Designing a nanobody against 5-formyltetrahydrofolate cyclo-ligase

Our target is 5-formyltetrahydrofolate cyclo-ligase from Ichthyocystis: MSVLKKDLRKSLLSIRKSMSNDYKIWADRAIQSKLYPLFMDGSYRHIGFYFPILGEPDLLPMASVLSKSVLTILLPHTNEDDSICFCQWCGDGSFARGRYFIPEPKFQGIIVETVHAVVVPMLGWTRSGYRVGYGKGCFDRFFSTHANENIFKVGVSYSSLAIDKNFEEDHDLPMNIIVTEKDVITCQ

We start from this nanobody, numbered sequentially rather than by an antibody scheme: QVQLQESGGGLEQPGGSLRLSCATSGVDFVIVAIGWYRQAPGKQRELVATFLFLEGELYADFVEGRFTISRDNAKNTVYLQMNGLRPEDTAVYYCHANAFGRGSVTGQDYWGQGTQVTVSS

This is the structural model for those sequences.
């Protein structure tokens, strides 16, 4: 089973890497246009985003615009025990009240402990809301640790990275919604 | 601005070992990926191994367990331990970082100057 998951991740990474630059730019904008009204309607005040890597959807331009509204936009930081905390981000590569972390982390931003929604990148996803990550499980541990806080989980990915249910076996909490360049999917 | 300086390349025999080092320097950035790419003559630059923020380590398939990426945060240095070297590993090896700097909402790619690894045939 672990070999099957490794092969799945390799396949999904290959699909994502094969995306043309023009298509990715268009798709990332389409994802942002679906997310923007969701957050601007005010249901969530403290919203965690992520730093895009390996061809993940680049949502920081929209997050920067949102950071200039009444919303508090957060980016993740790792503690010494590999747990995630979220720090307020000013939309310009800086953190409120300090410096962003440097390679040897001495964290200096404002940690915000109350998180209302988190946008989570997904390498693969199921229509029932389960995600395939890269294997380290930092987001999964964060959600498990904060399960009683009712954090709204927004999964983002591309439509081509959808997988069948019989490969969804992450026993972690599912996303509340999934947003792709083509669709917004409400999950159970 | 992120600055990357590689060292540790050289000539080796098949089955031998080399250890590459990449010293990082600069201020006011968040590194979200750091690792190694290589480019053989006439080929495209390709990933060898990288650390990903929050996601752990990623290795190319051709590594086949022979190379190990590691880091020493106190020295701001990333290493590539290369064991079981083969002639097809001959390439220029580049340290690479993707980082977010002050005043940017877009990650930028930074490259070292490269260090030559040659494995005799």
């Amino acid at each position: 089973m672990s070999v099957l998951k490794k092969d799945l991740r390799k396949s999904l990474l290959s699909i994502r890497k094969s995306m043309s630059n023009d298509y990715k730019i268009w798709a990332d904008r389409a994802i942002q246009s679906k997310l923007y009204p969701l957050f601007m309607d005010g249901s969530y005040r403290h919203i965690g985003f992520y730093f895009p890597i390996l061809g993940e959807p680049d949502l920081l331009p929209m997050a920067s615009v949102l950071s200039k509204s009444v919303l508090t936009i957060l980016l993740p930081h790792t503690n010494e025990d590999d747990s995630i905390c979220f720090c307020q981000w000013c939309g310009d590569g800086s953190f409120a009240r300090g410096r962003y972390f440097i390679p040897e982390p001495k964290f200096q931003g404002i940690i915000v402990e109350t998180v209302h929604a988190v946008v989570v990148p997904m390498l693969g996803w199921t229509r029932s809301g389960y995600r395939v990550g890269y294997g380290k499980g930092c987001f999964d541990r964060f959600f498990s640790t904060h399960a009683n806080e009712n954090i709204f989980k927004v999964g983002v990915s591309y439509s081509s990275l959808a997988i069948d249910k019989n490969f969804e076996e992450d026993h972690d909490l599912p996303m509340n919604i999934i947003v792709t360049e083509k669709d917004v999917i409400t999950c159970q | 601005q992120v600055q990357l300086q590689e060292s540790g390349g050289g000539l080796e025999q098949p089955g031998g070992s080399l250890r590459l080092s990449c010293a990082t320097s600069g201020v006011d950035f968040v590194i979200v990926a750091i690792g190694w790419y290589r480019q053989a003559p006439g080929k495209q630059r390709e990933l060898v191994a990288t650390f990903l923020f929050l996601e752990g380590e990623l290795y190319a398939d051709f590594v086949e367990g022979r190379f190990t990426i590691s880091r020493d945060n106190a020295k701001n240095t990333v290493y590539l331990q290369m064991n079981g070297l083969r002639p097809e590993d001959t390439a220029v090896y580049y340290c690479h970082a993707n980082a977010f700097g002050r005043g940017s909402v877009t990650g930028q790619d930074y490259w070292g100057q490269g260090t030559q690894v040659t494995v005799s045939s």

Every structure and effect on binding here is a model's prediction, presumably a reasonable guess, but not a measurement.

The first mutant combines F29Y and G101N. In CDR1, F29 rests on target P103, while G101 in CDR3 grazes target D92 and G93. With these substitutions, the binder is predicted to bind about as before, so we keep the starting sequence. The pose shifts, leaving Y29 just brushing target K106 and F107, and N101 target G93. Neither seems to find a useful partner.

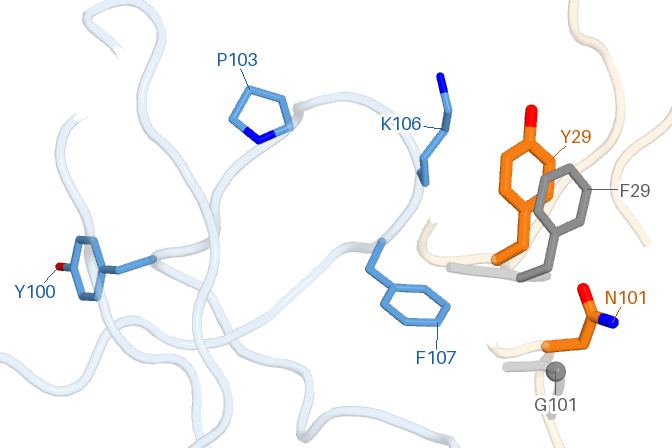
F29Y and G101N with target Y100, P103, K106 and F107; old side chains are gray, new ones orange and target residues blue. Only one of the repeated predictions is pictured each time, with dashes for its possible hydrogen bonds; some don't hold up in repeat predictions, and the text doesn't count them.

Next come V30M and R102Q. V30 lies against target F51 and F101, and R102 against target Y100. In this mutant, predicted recognition of the target improves, and it becomes the parent sequence, the one we build on. M30 reaches target F51, F95 and P103, while Q102 only skims target G93. Binder I31 and V105 also gain target F101 and P61, respectively. Flexible methionine may fit better among the aromatic rings, though either substitution could be responsible.

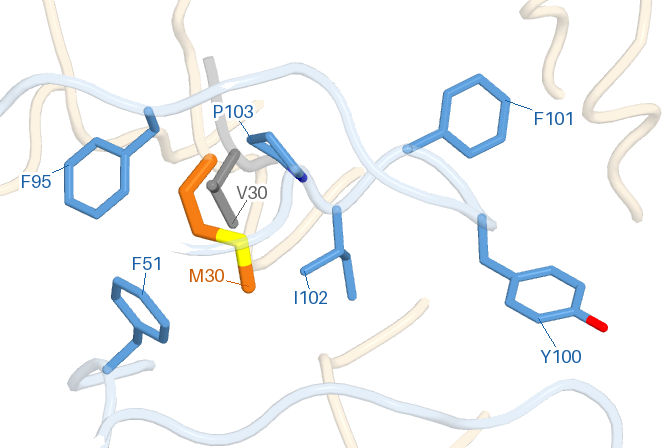
V30M among target F51, F95, F101 and P103.

Now consider F100L with G101L. Binder F100 sits against target F51, P52, L60 and F95, and G101 lightly touches target G93 and F95. This pair is a large setback for predicted binding, and we drop it. No reliable pose emerges, so we can only suspect that this hydrophobic patch needs the ring, or the loop needs glycine's flexibility.

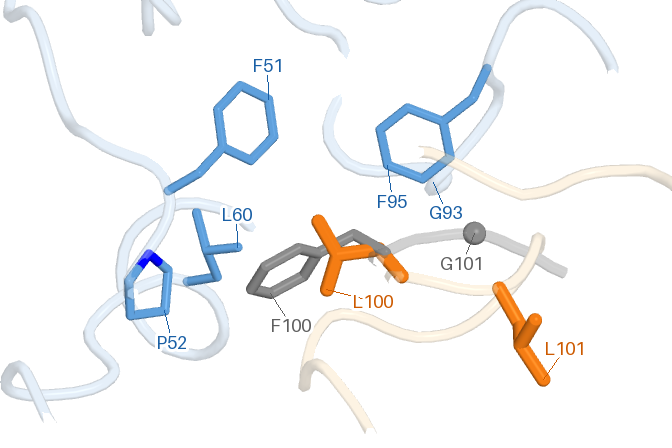
F100L and G101L with target F51, P52, L60 and F95.

We turn to the reversal M30V, together with L52I in CDR2. M30 contacts target F51, F95 and P103, and L52 contacts target I53, L54 and Y134. With both introduced, computed affinity falls, and the parent sequence stays. I52 keeps the same partners, whereas V30 meets target F95 and P105 but loses F51. Its shorter reach may be the cost, despite a new salt bridge from binder E55 to target R131.

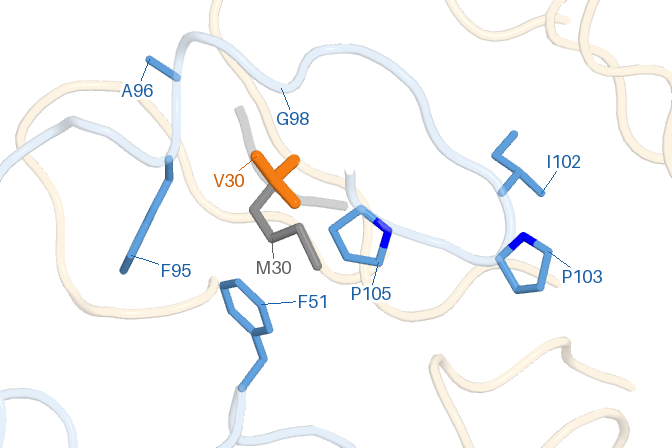
M30V near target F51, F95, P103 and P105.

L52I appears again, now with E57L. L52 lies on target I53, L54 and Y134, and E57 just reaches target K136. Once these changes are made, the binder is expected to bind more loosely, so neither is kept. I52 retains its neighbors, L57 grazes target Y134, and the same salt bridge forms, but binder I31 and V105 lose target F101 and P61. The shared isoleucine, branched close to the backbone, is a suspect, though never tested alone.

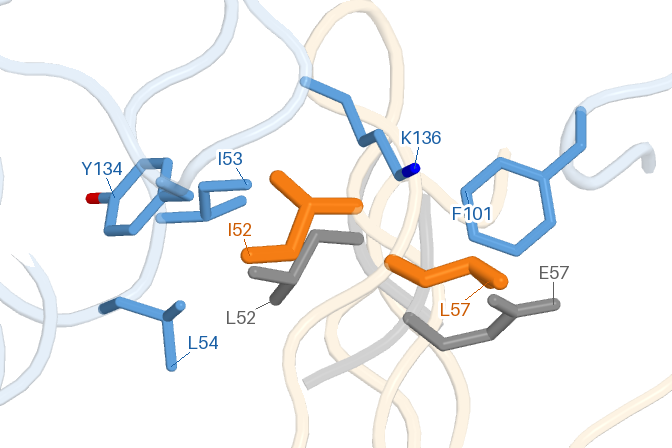
L52I and E57L with target I53, L54, Y134 and K136.

Take D28S and V105I. D28 brushes target F95, while V105 in CDR3 leans on target P61 and W89. Here, modelled recognition is better than in the parent sequence, and both substitutions go forward. S28 remains peripheral, and I105 contacts target W89 and D92. An extra methyl group may fill space beside the tryptophan, although removing the charge at binder position 28 could also help.

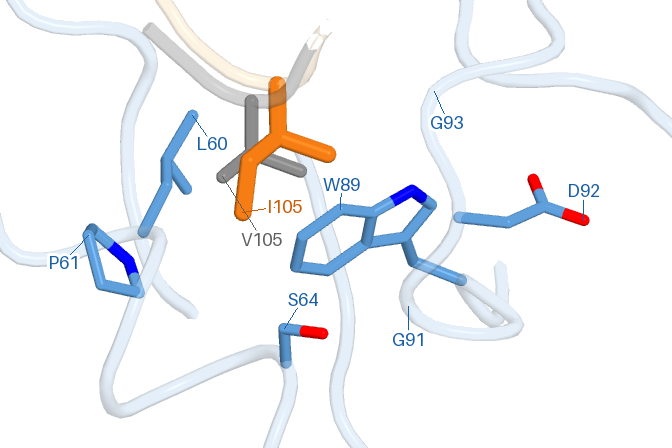
V105I beside target P61, W89 and D92.

The next mutant carries F29Y, E57Q and L58I. The old residues make only glancing contacts, with target F95, K136 and L54, respectively. Together, the substitutions are an improvement for predicted binding and give us a new parent sequence. The pose shifts, and Y29 nestles against target F51, G93, S94 and F95, hydrogen bonding to W89. Q57 still grazes target K136, and I58 has no lasting contact; binder F53 loses target F51, and F100 loses target F95. Tyrosine's ring and hydroxyl offer a plausible explanation, but F29Y brings no gain in our first mutant, so any benefit seems to depend on the surrounding sequence.

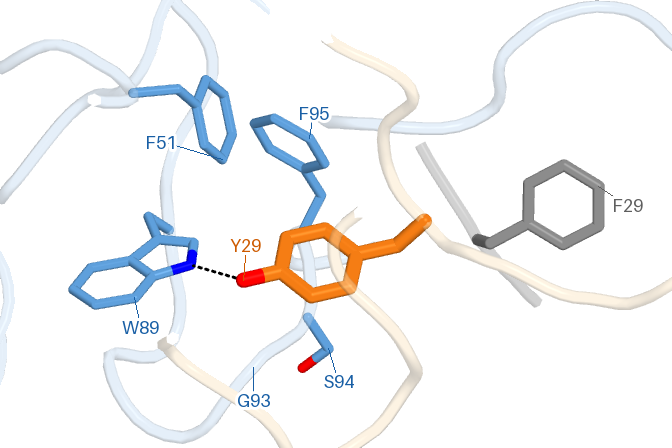
F29Y with target F51, W89, G93, S94 and F95, the old binder laid onto the new pose.

Now we combine L54H, F100A and I105A. Binder L54 touches target P76 and I84, F100 touches target F51 and L60, and I105 now spans target L60, P61, W89 and D92. With these introduced, predicted affinity falls sharply, and we discard them. The binder cannot be placed with confidence. Stripping three hydrophobic contacts probably costs too much, though we cannot divide the blame.

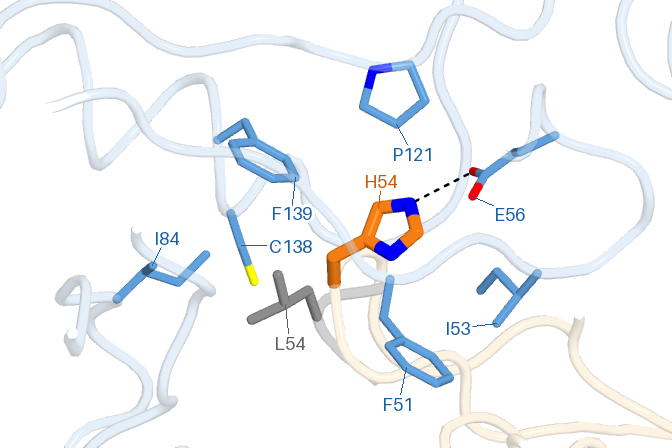
L54H among target I84, C138 and F139.

Consider Y29F, G103L and S104D. Y29 hydrogen bonds to target W89, G103 makes a backbone hydrogen bond with target G93, and S104 skims target D92 and G93. This mutant is predicted to bind far more loosely and is set aside. None of the new residues holds a stable contact, although binder F53 and F100 pick up target F51 and P52. Leucine may distort the glycine's turn, and target D92 may repel the aspartate.

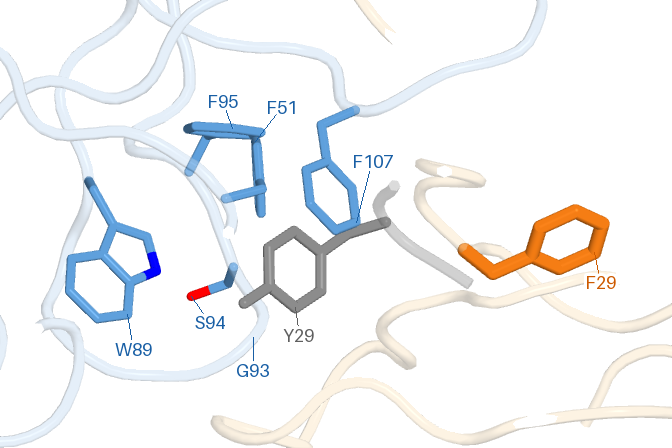
Y29F with target F51, W89 and F95.

Back in CDR2, we have F53W and L54W. F53 rests on target P76, H77 and T78, and binder L54 on target P76 and I84. In this mutant, computed recognition is much poorer than in the parent sequence, which we retain. There is no dependable pose to inspect, but adjacent tryptophans may be too bulky against these strands.

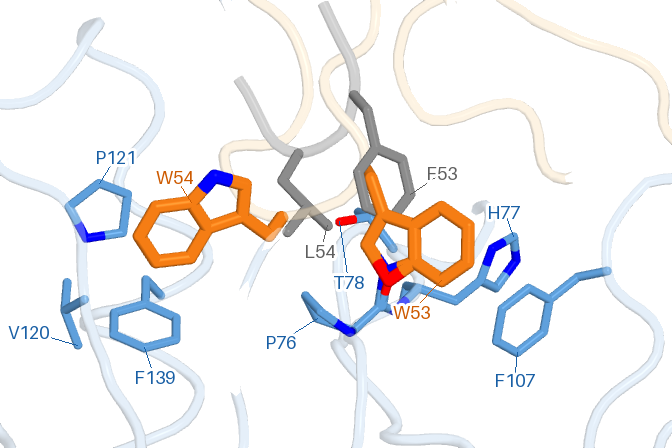
F53W and L54W near target P76, H77 and T78.

Next, Y29F is paired with G101T. Y29 occupies its site by target F51, W89 and F95, and G101 grazes target G93. The pair is a setback for predicted binding and is not kept. F29 preserves the ring contacts but cannot hydrogen bond to target W89. T101 still grazes target G93, but binder G103 loses its backbone bond there. Either missing bond could explain the decline.

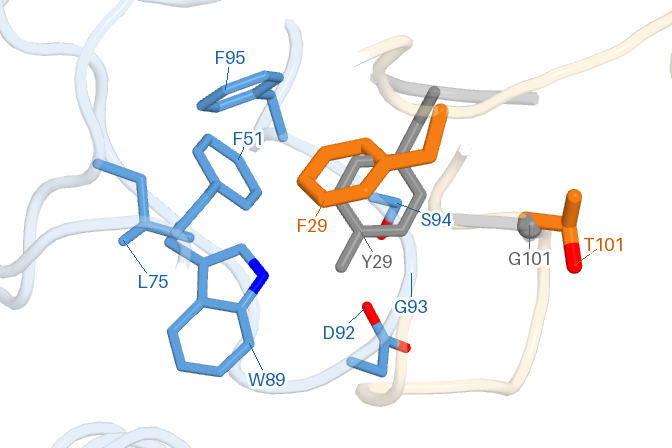
Y29F and G101T with target F51, W89, G93 and F95.

What about F100W with I105T? F100 lies against target F51 and L60, and I105 against target L60, P61, W89 and D92. With these introduced, modelled affinity drops steeply, and the parent sequence stands. W100 adds target P52, but T105 keeps only target D92, and Y29 loses target F51, G93 and S94. Threonine is probably too small and polar, or the larger ring displaces CDR1. New CDR2 contacts do not compensate.

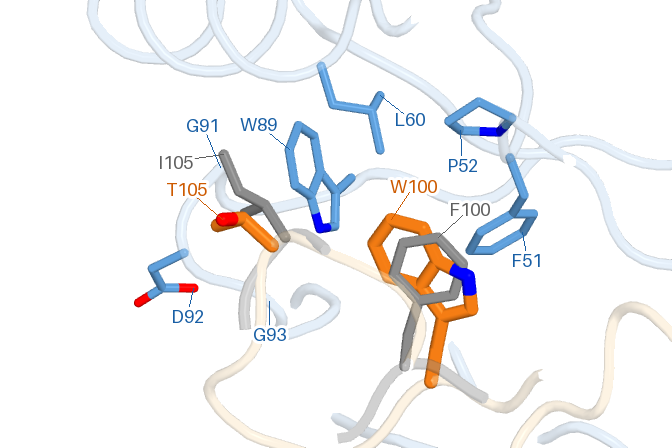
F100W and I105T with target F51, L60, W89 and D92.

Here we try F53W with G101P. F53 contacts target P76, H77 and T78, and G101 brushes target G93. Once both are in place, the binder is expected to hold the target much more loosely, so we leave them out. The pose shifts, with W53 on target F51, P76 and P103, and P101 still brushing target G93. Y29 loses much of its site, and binder D61 approaches the like-charged target D7. Tryptophan's bulk or proline's rigidity may force this rearrangement.

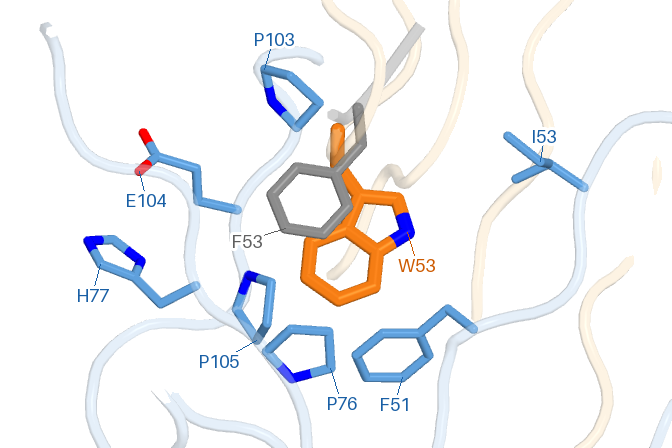
F53W among target F51, P76, H77 and P103.

Now take two reversals, M30V and I105V. M30 touches target F51, and I105 covers target L60, P61, W89 and D92. In this mutant, predicted recognition is far poorer, and we keep the parent sequence. In a shifted pose, V30 contacts target F51 and F95, V105 retains only target W89, and Y29 again loses much of its site. The longer side chains may help hold the tyrosine in position.

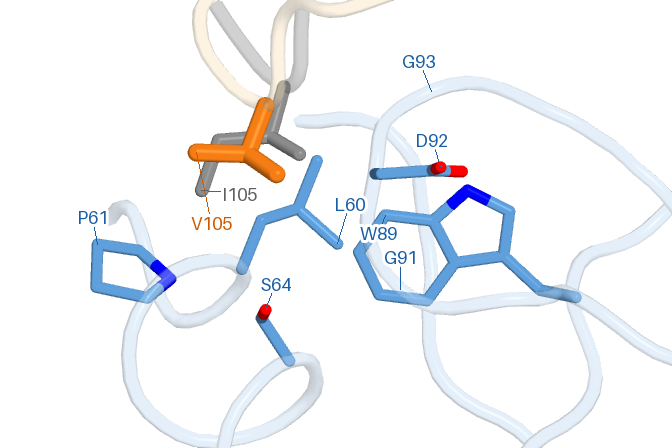
I105V beside target L60, P61, W89 and D92.

Another mutant reverses Y29F, Q57E and Q102R. Y29 hydrogen bonds to target W89, Q57 grazes target K136, and Q102 skims target G93 and S94. The combination is a major setback for computed binding and is dropped. F29 and E57 make no lasting contact, while R102 comes close to target R97. Repulsion between the arginines may compound the loss of the tyrosine.

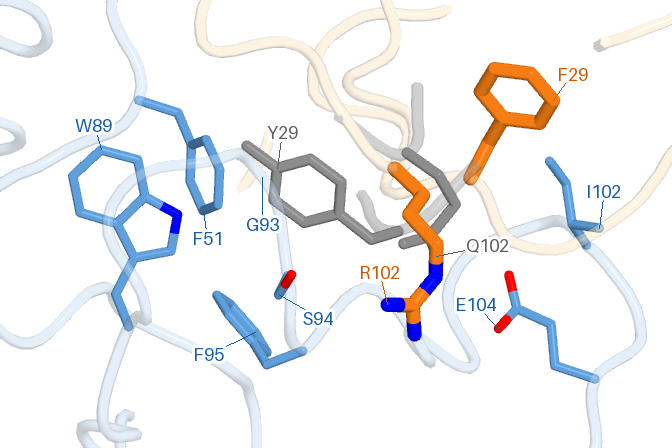
Y29F and Q102R with target F51, W89, G93 and S94.

We move to Y29S and I105E. Y29 sits among target F51, F95 and their neighbors, I105 reaches target L60, P61 and D92, and both engage target W89. With these introduced, predicted affinity falls a long way, and the parent sequence remains. No trustworthy pose emerges. Presumably serine cannot replace the ring, and glutamate suits neither the hydrophobic surface nor acidic target D92.

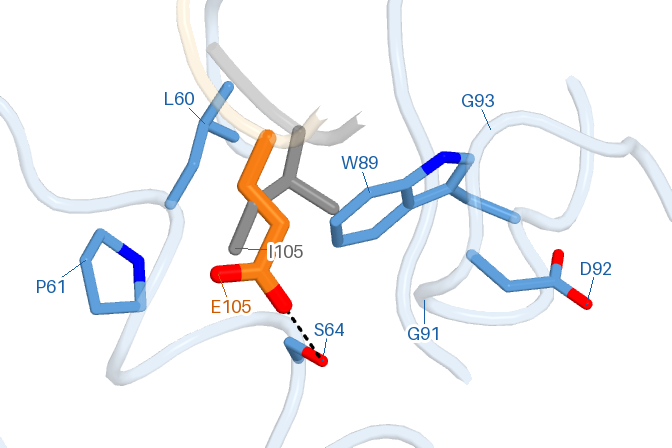
I105E near target L60, P61, W89 and D92.

The best design therefore carries D28S, F29Y, V30M, E57Q, L58I, R102Q and V105I. It is predicted to bind far better than the starting nanobody, with moderate confidence in the modelled interface.

Here is its sequence: QVQLQESGGGLEQPGGSLRLSCATSGVSYMIVAIGWYRQAPGKQRELVATFLFLEGQIYADFVEGRFTISRDNAKNTVYLQMNGLRPEDTAVYYCHANAFGQGSITGQDYWGQGTQVTVSS

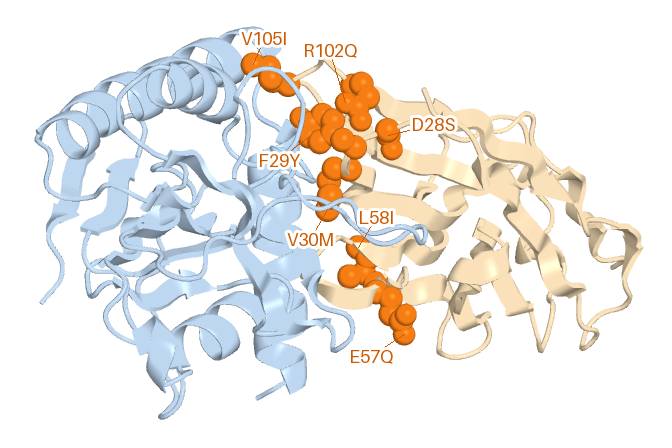
The final complex, with the target pale blue, the binder pale orange and the substituted side chains as orange spheres.

So what does this target want? The predictions favor a largely hydrophobic interface around target F51, served by tyrosine at binder position 29, methionine at 30, valine at 32 and phenylalanine at 100. Beside it, target W89 takes a hydrogen bond with the tyrosine and a nonpolar contact from isoleucine at 105, while glycine at 103 bonds to the target backbone. In CDR2, the favored design keeps L52 against target I53 and L54, and binder F53 and L54 around target P76. Binder E55 lies on target Y134 and D61 pairs with target K10, though these, like V32, are never varied.

Because the substitutions come in groups, individual preferences remain inferences. Still, the predictions argue against shortened or polar side chains at the hydrophobic contacts, losing the hydroxyl at 29, isoleucine at 52, and tryptophan at 53, 54 or 100. They also discourage crowding or stiffening the CDR3 glycine positions, and placing like charges near target D92 or R97.